User: The target is a prophage tail fiber N-terminal domain-containing protein from Enterobacterales.

Target sequence: MSVLISGVLTDGAGLPMSGYHIILKARQNTSAVVMRTVATVVTGSAGEYAFGAQTGRYDVYLRSCIEREYCVGDISVYDDSKPGTLNDFLTALDEGDLKPDVVKRFEEMVAQAQQSAEAAAESERQAGQHVADAQQIKSDCETLADNVQQNAEDV

Starting minibinder: GPFRLSLSALVRDDDDEPVFRFRLRSPNGLLIIVVIVDDDADDEEEAEEEIRRSLERFVRPPPPPGTLVVGVVRLSLRRLLSVYRWMISFIRSQ

A model of the two together, with the target as the first chain:
Amino acid sequence: MSVLISGVLTDGAGLPMSGYHIILKARQNTSAVVMRTVATVVTGSAGEYAFGAQTGRYDVYLRSCIEREYCVGDISVYDDSKPGTLNDFLTALDEGDLKPDVVKRFEEMVAQAQQSAEAAAESERQAGQHVADAQQIKSDCETLADNVQQNAEDV
Amino acid sequence: GPFRLSLSALVRDDDDEPVFRFRLRSPNGLLIIVVIVDDDADDEEEAEEEIRRSLERFVRPPPPPGTLVVGVVRLSLRRLLSVYRWMISFIRSQ
């Protein structure tokens, strides 16, 4: 027995996503195979979709044309699942969500990388000043050597 | 408030770019923004503006009940975290 999943798909501008393929990929429990396409549904002119899903766990993909598909999430369908929208099934699984602690670690890592880049830039500026100082010393030495040679010629 | 915002990593091939998903749930619907992480992404400003408009449109006016809203953008990891902070602040103000 399959469970009816139906609803409407729109884009961020509020327009219907017409002609989109909703692709369900099931994970196979074999030693060699990870994912297999088990269903493809095409949205109508108002972005509407309806399909029956058998029990199982699926990754849900969207694709408009020949463009690369992208995963929007995963769903689990059980024998006692109620008919509903794709939203109902997508919101039932929060596994894999980044917890606030993990997000905070990401923020700290980005801040550390930026700080390291700033420190490297400062070191580069200081090295450039040392090179400039050395060039000035060399120029001064060349000037002094010219003066010494000119003095010797005068005698 | 009545909105729940989360950020999660999506399953990907080892050879593909990292992919993350913003999920904003409301009583009326679900907004999903798929972010492909690309540190060389062009036009990140346009991508961020598209995200902002998508959130604003999803919150005011809310979509019809049961509507799934989907967007796809490319952002650097730093911009992804910056956008996430903005989203948290925006949602809390609602």

Model: All structures and binding effects discussed here are predicted by computation rather than measured.

User: What happens on changing the binder's arginine 85 to tryptophan, in helix 2?

Model: Predicted binding is much weaker. Arg85 forms a salt bridge with target Glu107, which neutral tryptophan cannot make. The candidate has no reliably modelled complex, so the cause is uncertain.

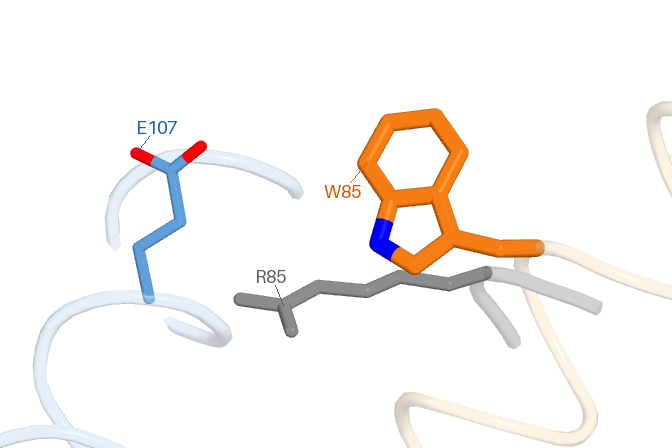
Arginine 85 to tryptophan near target Glu107, with the old side chain gray, the new one orange and target residues blue. The close-ups each come from a single predicted structure, whose polar contacts are dashed; a bond that most other predictions lack is treated as absent in the text.

User: What about leucine 68 to asparagine, in strand 4?

Model: The calculation strongly disfavors it. Leu68 pairs its backbone with target Val8 and Thr10 and rests against target Leu9, Leu86, Asn87 and Leu90. Polar asparagine probably suits this largely hydrophobic patch poorly, though no dependable pose emerges.

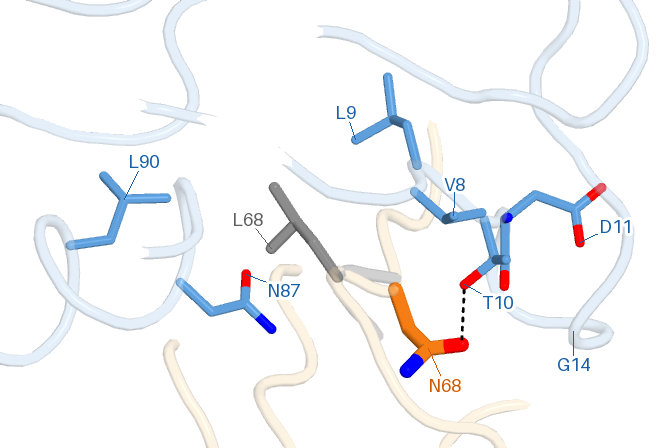
Leucine 68 to asparagine, with target Val8, Leu9, Thr10, Asn87 and Leu90.

User: And valine 72 to arginine, on the same strand?

Model: Predicted binding is much stronger, and this candidate becomes the template for further mutations. Valine touches only target Tyr70. Arginine keeps that contact and adds a salt bridge to target Glu67 and a hydrogen bond to the backbone of target Arg68. Its reach and charge seem to outweigh the losses as the binder shifts: Phe20 leaves target Phe106, and Arg85 parts from target Glu107.

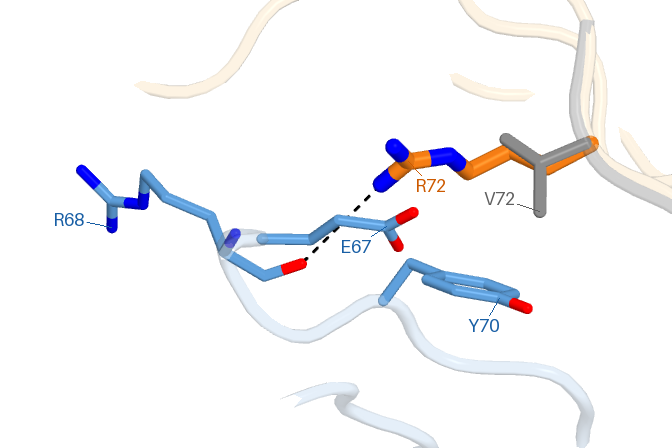
Valine 72 to arginine near target Glu67, Arg68 and Tyr70, with the old binder overlaid on the new pose.

User: How does leucine 68 to serine fare?

Model: It is heavily disfavored by the calculation. Serine hydrogen-bonds to target Thr10 but loses leucine's backbone pairing and hydrophobic contacts. The binder moves, separating its Thr67 from target Thr10 and Asn87 and its Arg25 from target Asp94, which suggests leucine anchors the strand.

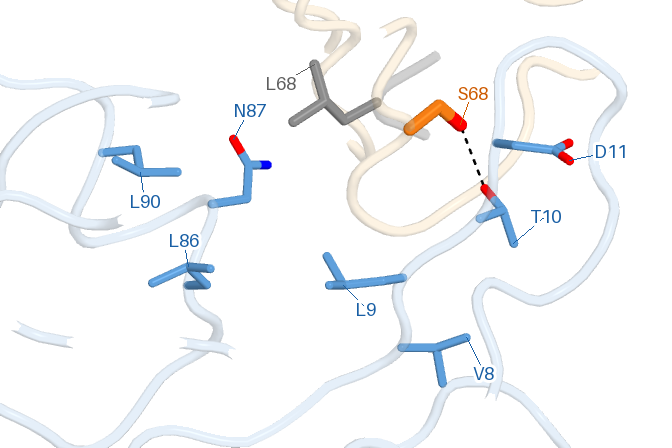
Leucine 68 to serine, with target Val8, Leu9, Thr10, Leu86 and Leu90.

User: What does proline 61 to asparagine do, in a binder loop?

Model: It strengthens predicted binding and joins Arg72 in the template. Neither residue touches the target steadily, although binder Leu7 gains contact with target Phe106. A more flexible loop might let the binder settle differently, but no local contact explains the gain.

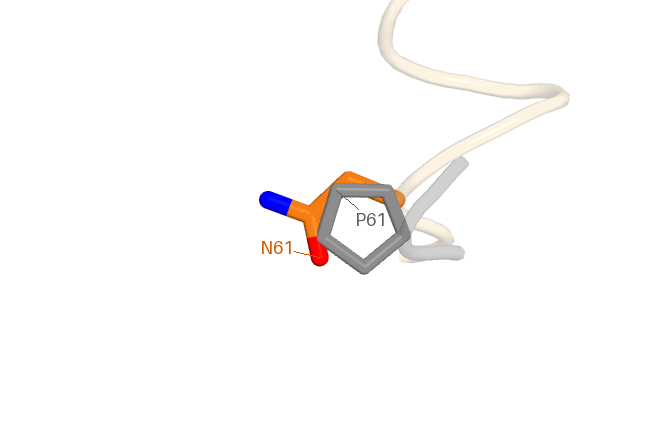
Proline 61 to asparagine, with the old binder overlaid on the new pose and no target residue close enough to draw.

User: And arginine 21 to tyrosine, in strand 2?

Model: Predicted binding is about the same, so the template keeps arginine. Arg21 hydrogen-bonds to the backbone of target Val72; tyrosine bonds to that of Cys71 instead and lies against both. Nearby changes may cancel: binder Arg23 and Arg25 gain hydrogen bonds, while Arg23 loses its salt bridge to target Asp94.

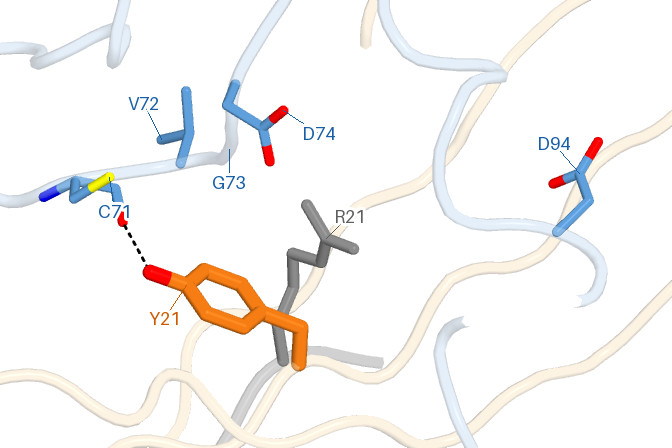
Arginine 21 to tyrosine, with target Cys71, Val72 and Asp94.

User: What about arginine 23 to tyrosine, further along that strand?

Model: The calculation has no real preference, and the template stands. Tyrosine trades arginine's salt bridge with target Asp94 and hydrogen bond to the Leu90 backbone for a bond to the target's Val72 backbone. Binder Arg25 takes over the Leu90 bond, perhaps compensating.

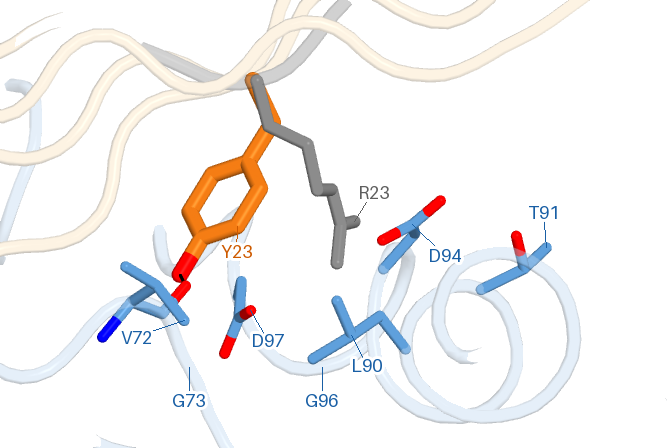
Arginine 23 to tyrosine, with target Val72, Leu90 and Asp94.

User: How about leucine 68 to alanine?

Model: Binding is predicted to be far weaker. Alanine preserves the backbone pairing with target Val8 and Thr10 but no longer reaches target Leu9, Leu86 and Leu90. Strand pairing apparently cannot make up for the missing side-chain packing.

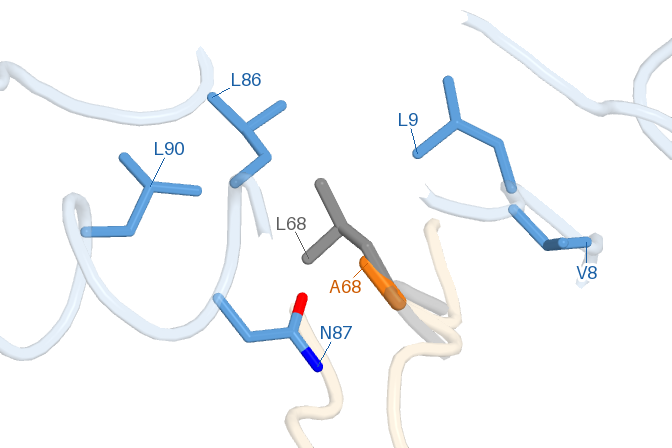
Leucine 68 to alanine, with target Val8, Leu9, Leu86 and Leu90.

User: What comes of tyrosine 84 to isoleucine, in helix 2?

Model: Predicted binding hardly changes, and tyrosine stays. It lies against target Leu98 and Phe106, whereas isoleucine meets Val103 and Phe106. This hydrophobic surface seems to accept either shape.

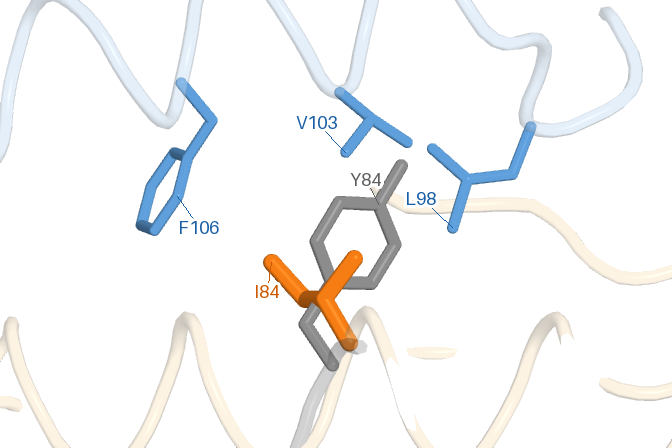
Tyrosine 84 to isoleucine, with target Leu98, Val103 and Phe106.

User: And isoleucine 88 to valine, a turn along the helix?

Model: The mutation is neutral in the calculation and is not kept. Neither side chain holds a lasting target contact, which may be why trimming it matters little, even though binder Tyr84 picks up target Val103.

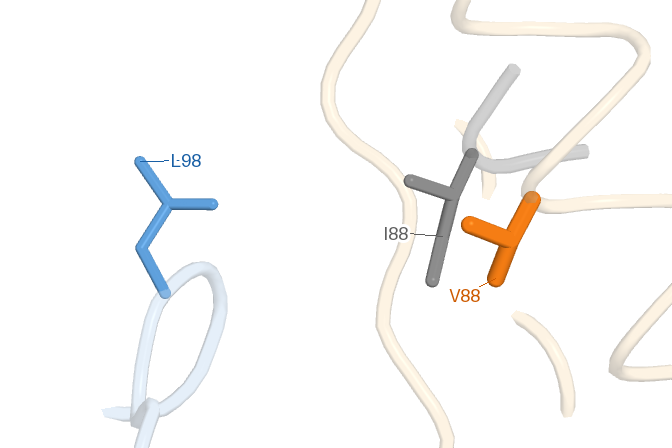
Isoleucine 88 to valine, with target Leu98.

User: What about leucine 30 to isoleucine, in strand 3?

Model: Predicted binding weakens. Leucine covers target Asn87, Leu90 and Thr91, while isoleucine retains only Asn87; binder Leu10 also loses target Cys71. Branching closer to the backbone probably fits this target helix less well.

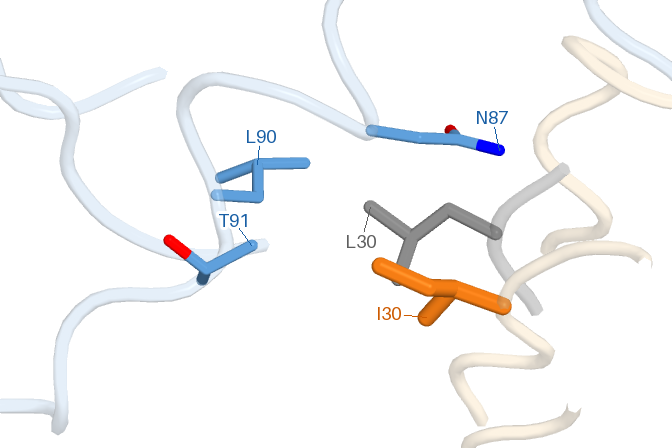
Leucine 30 to isoleucine, with target Asn87, Leu90 and Thr91.

User: And leucine 68 to isoleucine?

Model: This candidate is strongly disfavored by the calculation, with no trustworthy pose to inspect. Since isoleucine matches leucine's size and hydrophobic character, the patch of target Leu9, Leu86 and Leu90 appears to select for shape too.

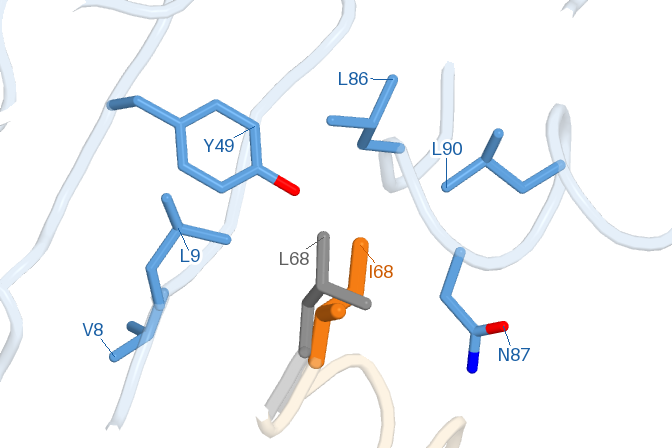
Leucine 68 to isoleucine, with target Leu9, Tyr49, Leu86 and Leu90.

User: How does arginine 4 to lysine fare, in strand 1?

Model: Predicted binding stays level, leaving the template unchanged. Arginine only grazes target Gly96, and lysine has no steady partner, so the position looks peripheral. The binder shifts and its Leu7 leaves target Phe106 without evident cost.

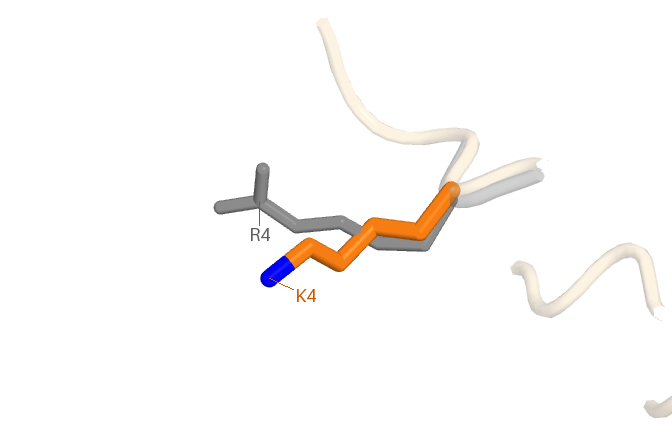
Arginine 4 to lysine, with the old binder overlaid on the new pose and no target residue close enough to draw.

User: What about arginine 25 to methionine, in strand 2?

Model: The calculation treats them about equally, so arginine remains. Both rest on target Thr91, suggesting that this contact needs no charge. Elsewhere, binder strand 1 gains contacts with target Gly96, Asp97 and Leu98 but loses Phe106, and binder Arg23 loses its salt bridge to target Asp94.

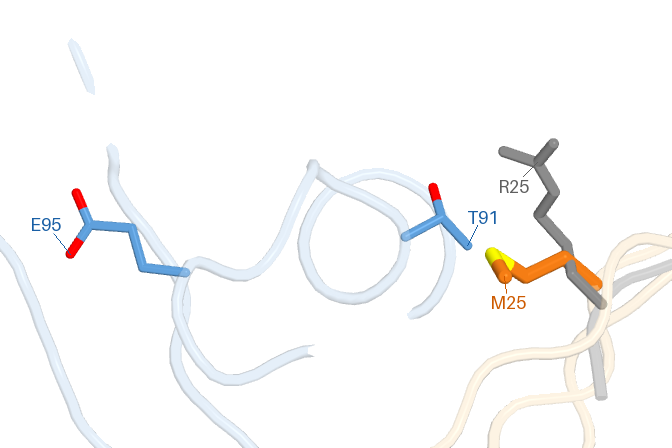
Arginine 25 to methionine, with target Thr91 and Glu95.

User: And valine 70 to asparagine, in strand 4?

Model: Weaker binding is predicted. Valine pairs with the backbone of target Thr10 and nestles against target Met17, Leu62 and Tyr70. Asparagine keeps most of this and adds hydrogen bonds to Thr10 and Tyr70, but binder Leu68 loses target Leu86 and Leu90. The new bonds probably cannot repay that loss and the burial of a polar amide.

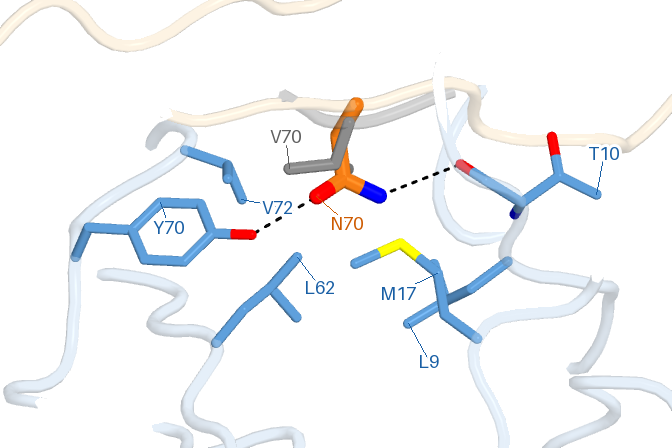
Valine 70 to asparagine, with target Thr10, Met17, Leu62 and Tyr70.

User: What does leucine 68 to lysine do?

Model: Predicted binding falls sharply, and the binder cannot be placed with confidence. Lysine would presumably bring a charge among target Leu9, Leu86 and Leu90 while lacking leucine's branched fit.

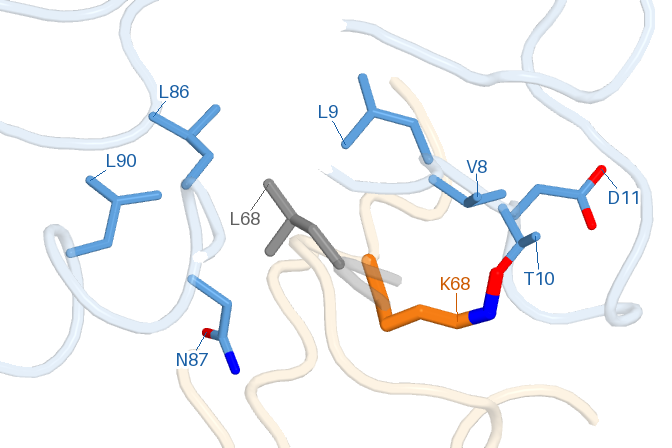
Leucine 68 to lysine, with target Leu9, Thr10, Leu86 and Leu90.

User: How about threonine 67 to alanine, next door?

Model: The calculation disfavors it. Alanine keeps the backbone hydrogen bond to target Asn87 but loses threonine's contact with target Thr10. The binder repositions, gaining contacts with target Asp97 and Leu98 while its Leu7 leaves target Phe106. Threonine may help seat strand 4.

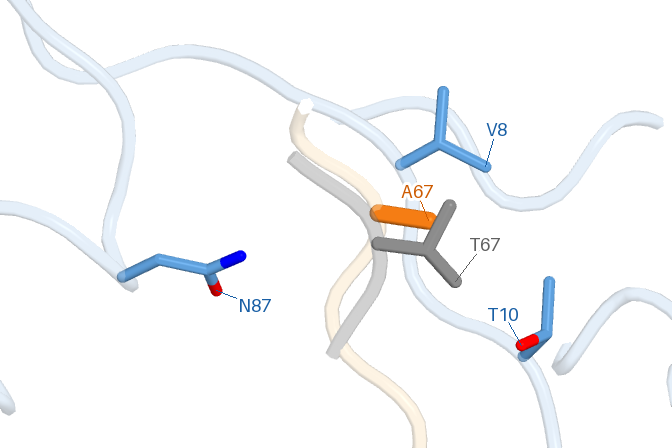
Threonine 67 to alanine, with target Val8, Thr10 and Asn87.

User: Which design is best overall, and what does this target want from a binder?

Model: The best carries valine 72 to arginine and proline 61 to asparagine, with a confidently modelled interface and far stronger predicted binding than the start.

Final sequence: GPFRLSLSALVRDDDDEPVFRFRLRSPNGLLIIVVIVDDDADDEEEAEEEIRRSLERFVRNPPPPGTLVVGRVRLSLRRLLSVYRWMISFIRSQ

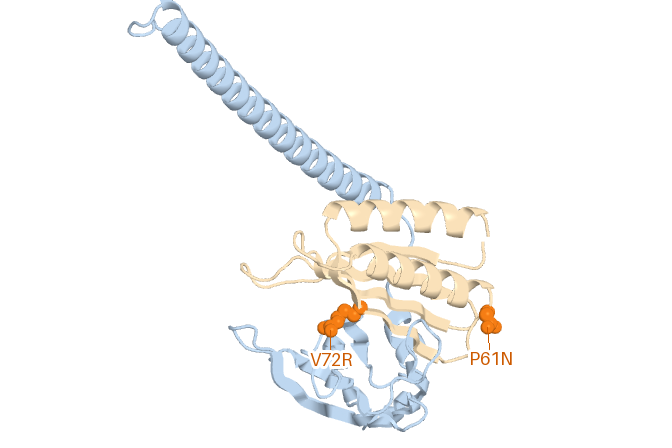
The final complex, with the target pale blue, the binder pale orange and its Asn61 and Arg72 side chains as orange spheres.

The predictions favor an interface built on binder strand 4, paired with target Val8 and Thr10. Position 68 calls for leucine against target Leu9, Leu86 and Leu90, and position 70 for nonpolar valine against target Met17, Leu62 and Tyr70. Threonine suits position 67, and long, positive arginine at 72 reaches target Glu67. Elsewhere on the binder, leucine is favored at 30 and asparagine over proline at 61, while positions 4, 21, 23, 25, 84 and 88 tolerate the mutations tried without gain.

The predictions argue against smaller, polar, charged or differently branched residues at 68, and against isoleucine at 30, alanine at 67, asparagine at 70 and tryptophan at 85. They favor preserving the closely fitted hydrophobic center and adding complementary charge at its edge.